The target was a bacterial aminotransferase class I/class II large domain-containing protein.

Target sequence: MTVGRQQLSALAERLGLSCLPSATNFVNIDVGDGERARQILQQLLERDIFVRMPSKPPGDRCIRVTIGHAEDHEILIDALAEILNGLPG

Starting nanobody, numbered sequentially along the chain: QVQLQESGGGLVQSGGSLRLSCAASRNNIIFNYMGWYRQAPGNQRELVASIYITGKTKYVDSVKGRFTISRDIAENTVYLQMNSLNPEDTAVYYCKGEALINRQRYSYWGKGTQVTVSS

Here is the predicted structure of the unmutated complex.
């Protein structure tokens, strides 16, 4: 378990998002519902940022991010902020 | 339309402190960047301090160690704590926010707040 998990979780919380409890090499960022998760996943893909969407509740309303380097987490969070600005509600 | 509103300016003696606040009128917009700028009479507006959504900060050399920028993303507010003020810090201080929306960059400015530091 790494400092990277703590940094990524803190960055998501700066956007007002919650993370599911986890001891894995992933962070599940809760984005509210599955439709939002699918839209976010697609828009991140368009920016060459690859995340996953777990199939089982409660992960099916999350994007699942592999813990990596701090710079990659920052790129993700910057893009996520932009994507959230363009989504309804 | 998004409006930024500064507060916390005023008159303070040299060596004193002030805390500036800047709040956005629309809480559902996320700024990738917020910054404080200042303009003294006869000068160009200059960057004082900036903060990115990631929490990374930058400062102009003349304020390093004396000023601290911070933000509360949930309240959509940015702060500038100004310590050890000197008369050369006298200026109108402006808040700037930049947001990315659908691959477009938008900039928003406040109307400014006066800071006056007396000797």
């Amino acid at each position: 378990m790494t400092v990277g998990r703590q940094q990524l979780s803190a960055l998501a919380e700066r956007l007002g998002l919650s993370c599911l409890p986890s001891a894995t090499n992933f962070v599940n960022i809760d984005v509210g519902d599955g439709e939002r998760a699918r839209q976010i996943l697609q828009q991140l893909l368009e920016r060459d940022i690859f995340v996953r969407m777990p199939s089982k509740p409660p992960g099916d309303r999350c994007i699942r991010v592999t813990i990596g380097h701090a710079e990659d987490h920052e790129i993700l969070i910057d893009a996520l902020a932009e994507i959230l600005n363009g989504l309804p509600g | 339309q998004v409006q930024l509103q500064e507060s916390g300016g005023g008159l303070v003696q040299s060596g004193g402190s002030l805390r500036l606040s800047c709040a956005a009128s629309r809480n559902n917009i996320i700024f990738n960047y917020m910054g404080w700028y200042r303009q003294a009479p006869g000068n160009q507006r200059e960057l004082v301090a900036s903060i990115y959504i990631t929490g990374k900060t930058k400062y102009v050399d003349s304020v390093k160690g004396r000023f601290t920028i911070s933000r509360d993303i949930a309240e959509n507010t940015v702060y500038l704590q100004m310590n050890s003020l000197n008369p050369e810090d006298t200026a109108v201080y402006y808040c700037k926010g930049e947001a990315l929306i659908n691959r477009q960059r938008y900039s928003y400015w406040g109307k400014g707040t006066q800071v006056t530091v007396s000797s």

All structures and outcomes described here were predicted by a model, and none was measured in an experiment.

Round 1 introduced I53P and G55N into the binder's CDR2, and predicted affinity was far lower than for the starting design, which remained the reference. Ile53 had rested against target Leu15 and hydrogen-bonded through its backbone to target Arg14, which Gly55 only grazed. The variant could not be placed reliably. Adding proline and removing glycine both restrict a backbone, so the loop may have lost its shape.

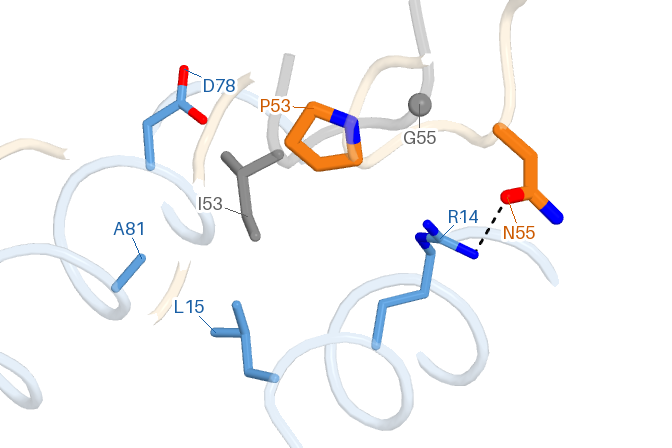
I53P and G55N near target Arg14 and Leu15, with old side chains in gray, new ones in orange and target residues in blue. Dashes in these pictures mark polar contacts in a single prediction; the description keeps to bonds found in a majority of the models.

Round 2 combined I30D, G55Y, I101N and R103K, and came out far behind in the prediction. No dependable complex emerged. In CDR1, Ile30 had lain against target Ala81 and Leu84, a nonpolar patch where aspartate would probably be costly to bury, although the other substitutions may have contributed.

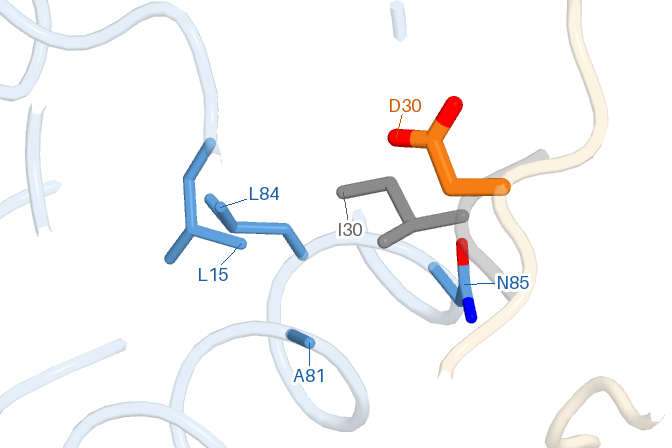
I30D, laid onto the earlier design's pose, beside target Ala81 and Leu84.

With I30N, I53L, G55F and L100F in round 3, predicted affinity was far lower. The binding geometry was uncertain. As in round 2, position 30 had become polar and position 55 aromatic, and either could have been responsible.

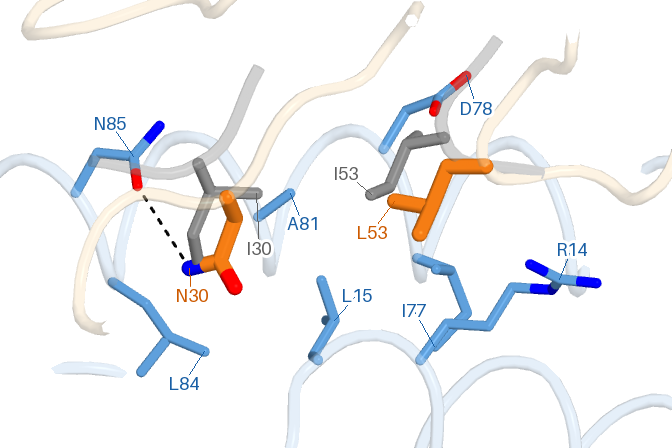
I30N and I53L near target Leu15, Ala81 and Leu84.

Round 4 tried N32R and G55A, which came out about level in the prediction and were not kept. The binder's Asn32 had hydrogen-bonded to the side chain and backbone of target Asp78; arginine formed a salt bridge instead, apparently an even trade. Ala55, like the glycine, only brushed target Arg14.

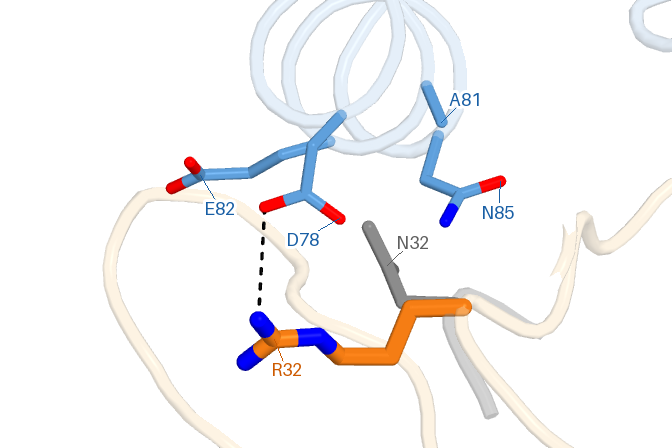
N32R beside target Asp78.

Round 5 placed L100R and N102R in CDR3, and predicted affinity was higher. Arg100 preserved leucine's packing against target Glu82 and its backbone hydrogen bond to Asn85, while adding salt bridges to target Asp78 and Glu82 and a hydrogen bond to the Asp78 backbone. A long, positive side chain plausibly suited these acids, a helical turn apart. Arg102 lay against target Gly86 and bonded to its backbone, where asparagine had made only glancing contact. This variant became the reference.

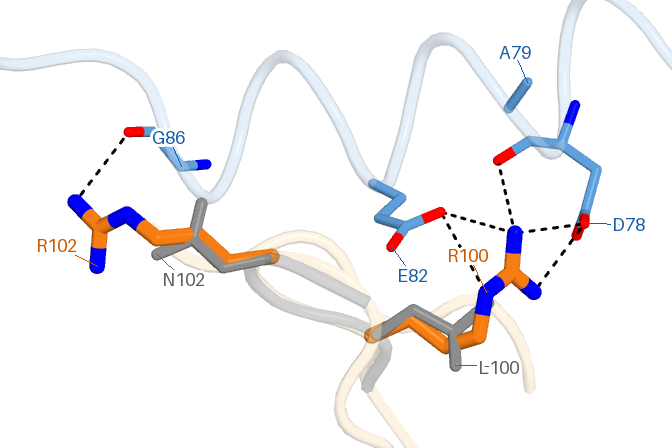
L100R and N102R with target Asp78, Glu82 and Gly86.

In round 6, I30L and A99S left the design far behind in the prediction. Ile30 had occupied the target's Ala81 and Leu84 patch, while Ala99 had scarcely reached target Asn85. The variant had no trustworthy placement, and the contacts did not explain so large an effect from such modest changes.

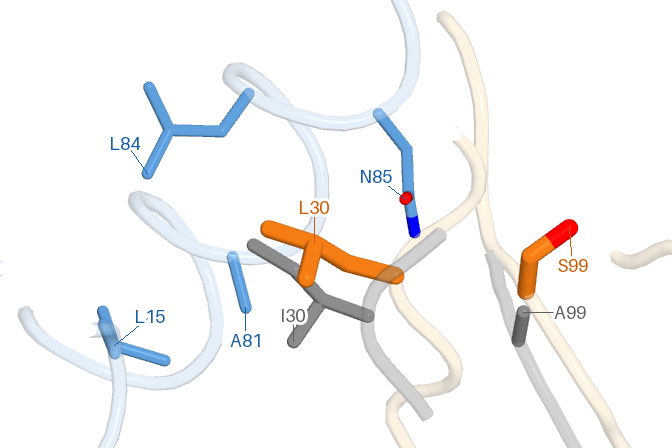
I30L and A99S near target Ala81, Leu84 and Asn85.

Round 7 paired I30L with N32Q and came out ahead in the prediction. Leu30 retained isoleucine's contacts and also reached target Leu15, perhaps filling the nonpolar patch better. Gln32 bonded to the backbone of target Asp78 but not its side chain, and the binder's Arg100 lost its own bond to that backbone. Both substitutions were carried forward. Since leucine was tolerated here, A99S became the likelier cause of the previous loss.

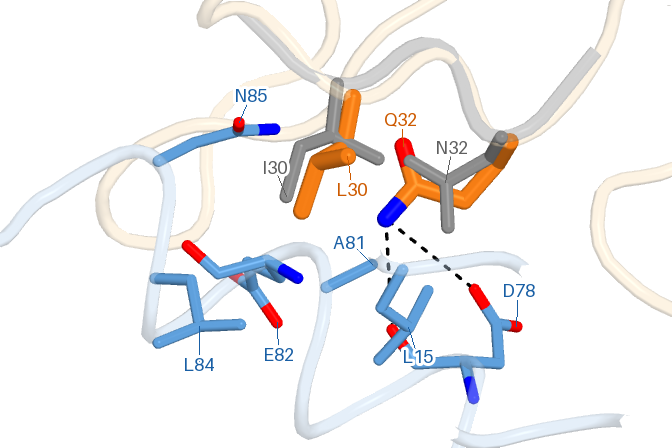
I30L and N32Q with target Leu15, Asp78 and Leu84.

Round 8 brought N28R, Y52H, K56R and R103K, giving higher predicted affinity. Arg28 gained a hydrogen bond to the backbone of target Gly89. His52 packed against target Asp78 and hydrogen-bonded to it, where tyrosine had made no lasting contact. Arg56 kept the salt bridge to target Glu74 and added packing. Lys103 still lay against target Arg47, without arginine's close approach of like charges. Leu30 lost contact with target Leu15. No substitution could be credited alone, and all four entered the reference.

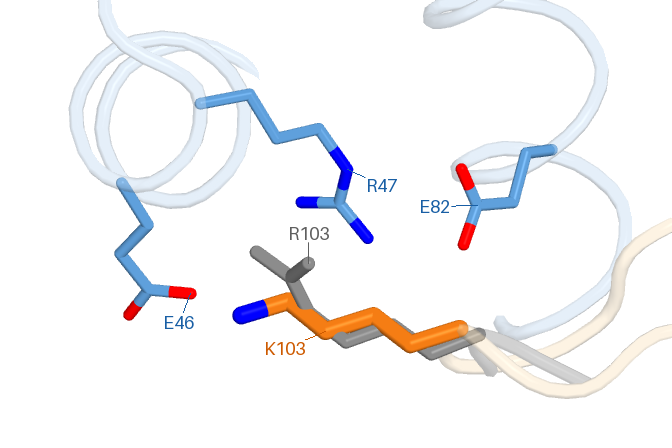
R103K near target Arg47 and Glu82.

Q32S and R100L followed in round 9, and predicted affinity was much lower. Leu100 retained the packing and backbone bond but could not form salt bridges to target Asp78 and Glu82. The short Ser32 lost the hydrogen bond to Asp78, and the binder's His52 stopped packing there. A looser hold around this aspartate was the probable cause.

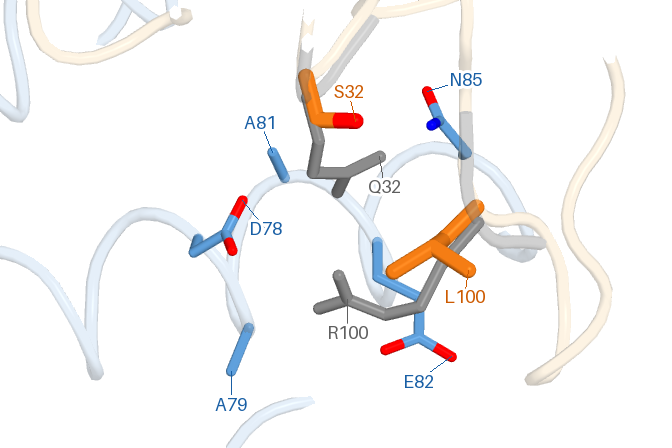
Q32S and R100L beside target Asp78 and Glu82.

Round 10, with L30P, R100F, R102K and K103H, fell far behind in the prediction. The model found no reliable arrangement for the complex. Proline might have distorted CDR1 where its backbone bonded to target Asn85, and phenylalanine offered no charge to the target's acids.

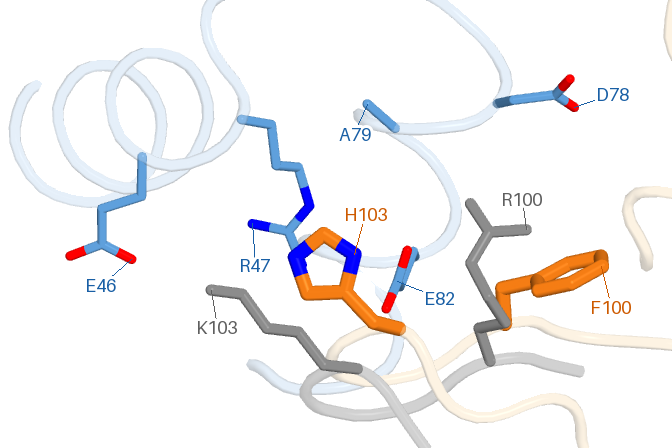
R100F and K103H near target Arg47, Asp78 and Glu82.

Round 11 tested T54I and K103R, and predicted affinity was lower. Ile54 touched target Leu11 and Glu74 just as threonine had. Arg103 kept the backbone bond to target Glu82 but lost the packing against Arg47 and brought its charge close to that target residue. Repulsion was a reasonable explanation, though a cost from T54I could not be excluded.

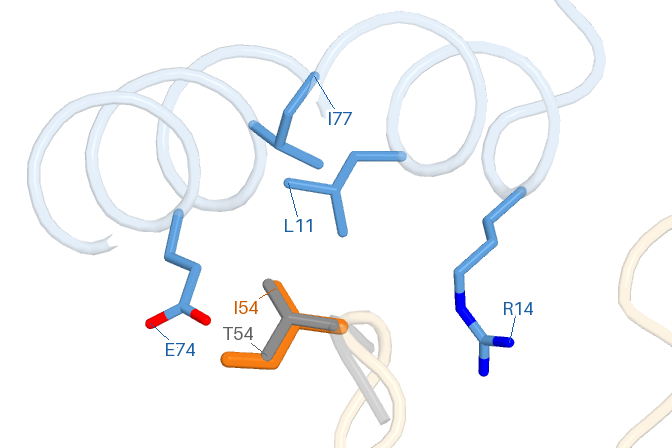
T54I with target Leu11 and Glu74.

In round 12, R28N, L30I, I53L and S107D came out behind in the prediction. Asn28 gave up the bond to target Gly89, and the binder's Arg100 lost its salt bridge to Asp78. These losses may have outweighed the contact that Ile30 made with target Leu15. Leu53 reproduced isoleucine's contacts, and position 107 had no persistent partner before or after.

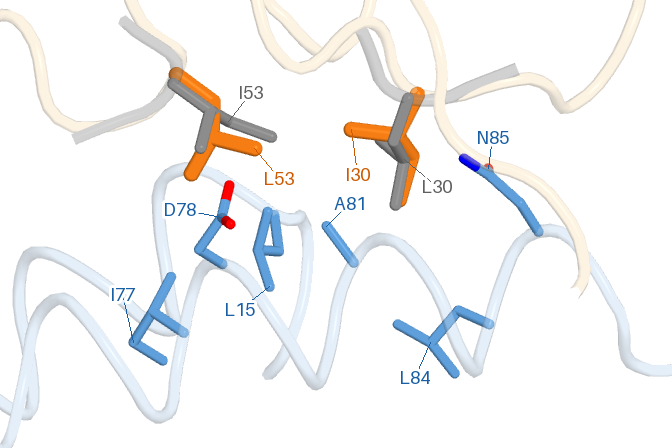
L30I and I53L near target Leu15, Ala81 and Leu84.

Round 13 introduced R100S and R102Y, with far lower predicted affinity. Tyr102 met target Gly86 as arginine had, and Ser100 still contacted target Glu82 and Asn85. The evident difference was the missing salt bridges, which pointed to the charge at position 100.

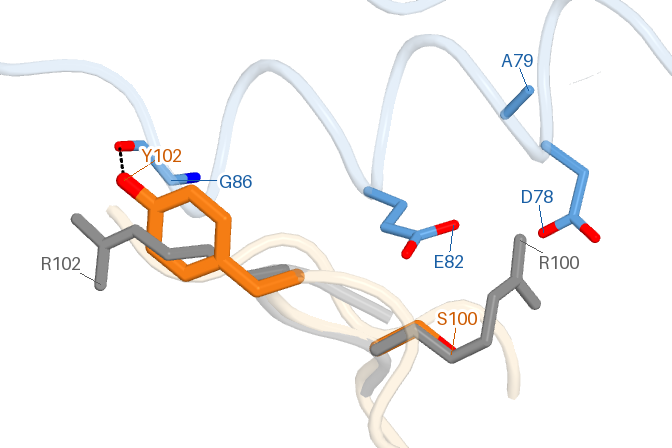
R100S and R102Y with target Asp78, Glu82 and Gly86.

A99V and R100F, in round 14, finished far behind in the prediction. Val99 stayed at the fringe of target Asn85, while Phe100 lay against target Glu82 with no means of pairing with the acids. Aromatic bulk seemed no better a replacement for arginine than leucine or serine, although each had come with another substitution.

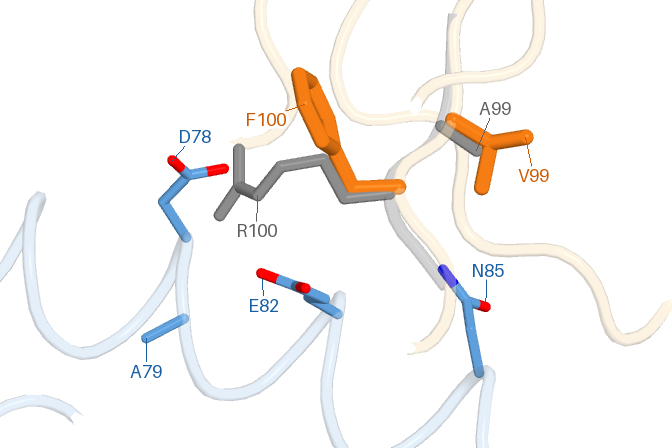
A99V and R100F near target Asp78, Glu82 and Asn85.

Round 15 made the substitutions Q32K and K103E, and predicted affinity was far lower. Lys32 gained a salt bridge and packing with target Asp78, but the binder's His52 lost its hold on that residue, suggesting competition for one carboxylate. Leu30 regained target Leu15. Glu103 formed no salt bridge with target Arg47 and lost the packing there; its charge may also have been unwelcome near target Glu82.

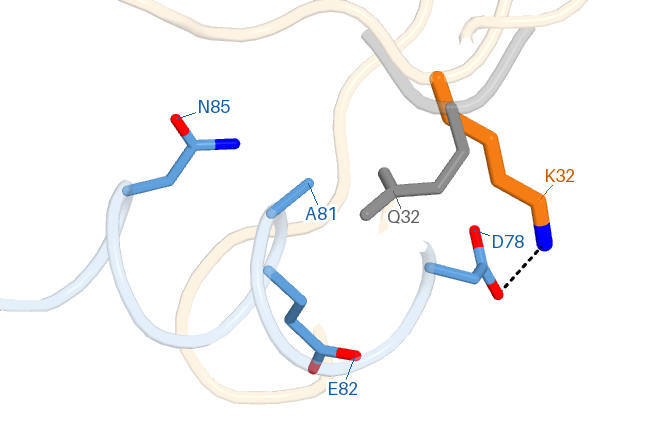
Q32K beside target Asp78.

In round 16, I29P and I53Y put the design far behind in the prediction. Pro29 packed against target Asn85, and Tyr53 extended to target Ile77 and Asp78, hydrogen-bonding to the latter. Meanwhile the binder's Gln32 and His52 lost their bonds to Asp78. The large ring may have displaced more useful partners, or proline may have strained CDR1.

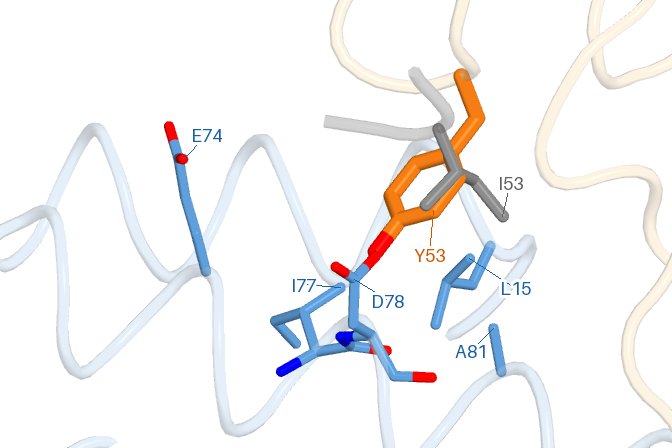
I53Y with target Leu15, Ile77 and Asp78.

Round 17 tried I29V and L30F, leaving predicted affinity essentially unchanged. Val29 remained peripheral. Phe30 kept leucine's contacts and added packing against target Leu15 and Asn85, so the patch appeared to accept a larger hydrophobic group without rewarding it. The reference was retained.

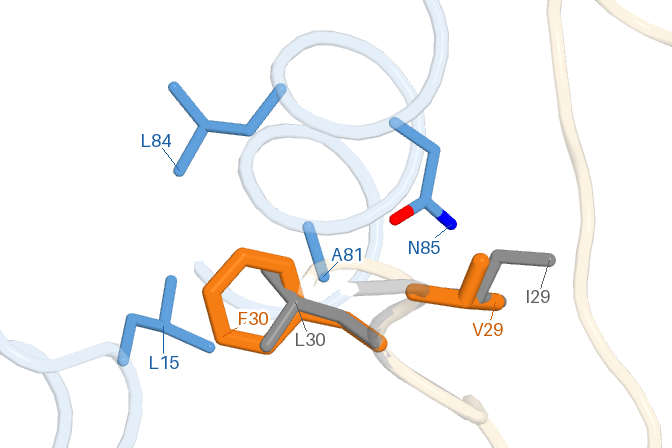
I29V and L30F near target Leu15, Leu84 and Asn85.

With R28E and R100L, round 18 came out far behind in the prediction. Glu28 lost the bond to target Gly89, and Leu100 again lacked the salt bridges to target Asp78 and Glu82. Both substitutions made the binder less positive, probably a disadvantage against an acidic helix.

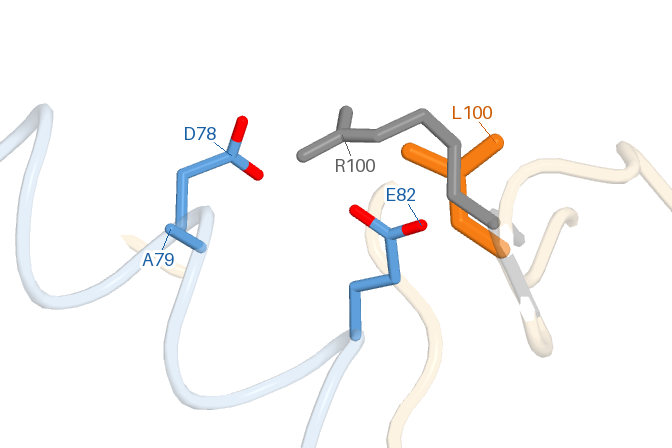
R100L beside target Asp78 and Glu82.

Round 19 combined R28A, Q32R, A99N and I101D, and predicted affinity was far lower. No credible binding mode was obtained, so the cause stayed unresolved. The substitutions removed the arginine that had reached target Gly89 and the isoleucine that had rested on target Asn85, and made position 99 polar, as in round 6.

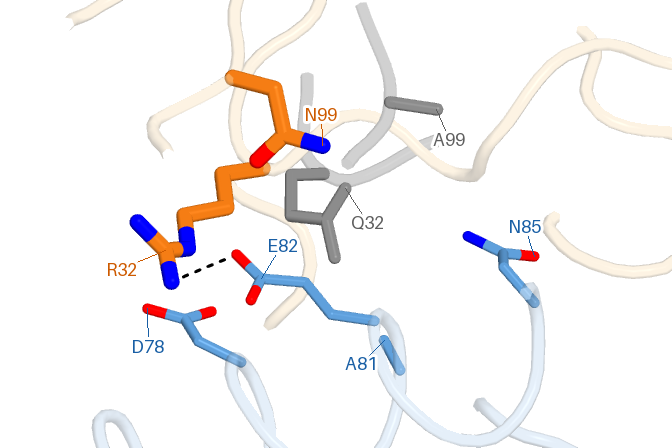
Q32R and A99N near target Asp78 and Asn85.

The best design overall was the reference from round 8, with far higher predicted affinity than the start and a confidently modelled interface. It carried N28R, I30L, N32Q, Y52H, K56R, L100R, N102R and R103K.

Final sequence: QVQLQESGGGLVQSGGSLRLSCAASRNRILFQYMGWYRQAPGNQRELVASIHITGRTKYVDSVKGRFTISRDIAENTVYLQMNSLNPEDTAVYYCKGEARIRKQRYSYWGKGTQVTVSS

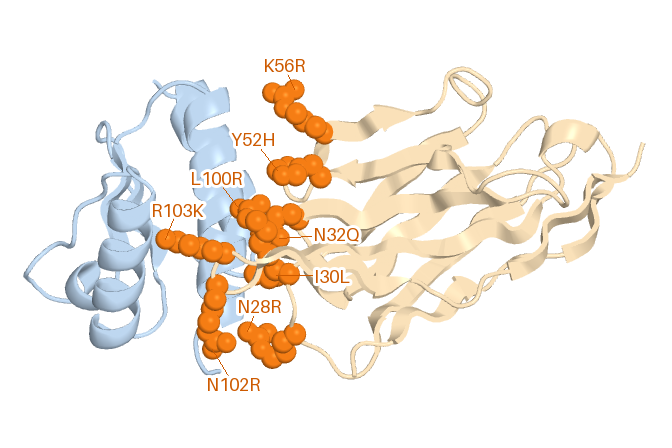
The whole final complex, with the target in pale blue, the binder in pale orange and side chains that differ from the start as orange spheres.

The predictions favored a binder that met the target's acidic helix with well-placed positive charge. The strongest case was Arg100, bridging target Asp78 and Glu82, since every later variant that replaced it fell far behind. Arg56 paired with target Glu74, while Gln32 and His52 shared target Asp78 through hydrogen bonds. Alongside these, the predictions favored a hydrophobic side chain such as leucine or phenylalanine at position 30, against target Ala81 and Leu84, and the best design retained Ile53 against target Leu15 and Ile101 against target Asn85. At the edges, Arg28 and Arg102 reached the target's backbone and Lys103 lay against target Arg47, though their separate contributions were never isolated.

The predictions disfavored variants with a polar residue or proline at position 30, a polar residue at 99, proline or tyrosine at 53, or anything tried at 55 that was larger than alanine, in each case alongside other substitutions. They also weighed against crowding target Arg47 with another arginine, and against new contacts to target Asp78 that came at the expense of its existing partners.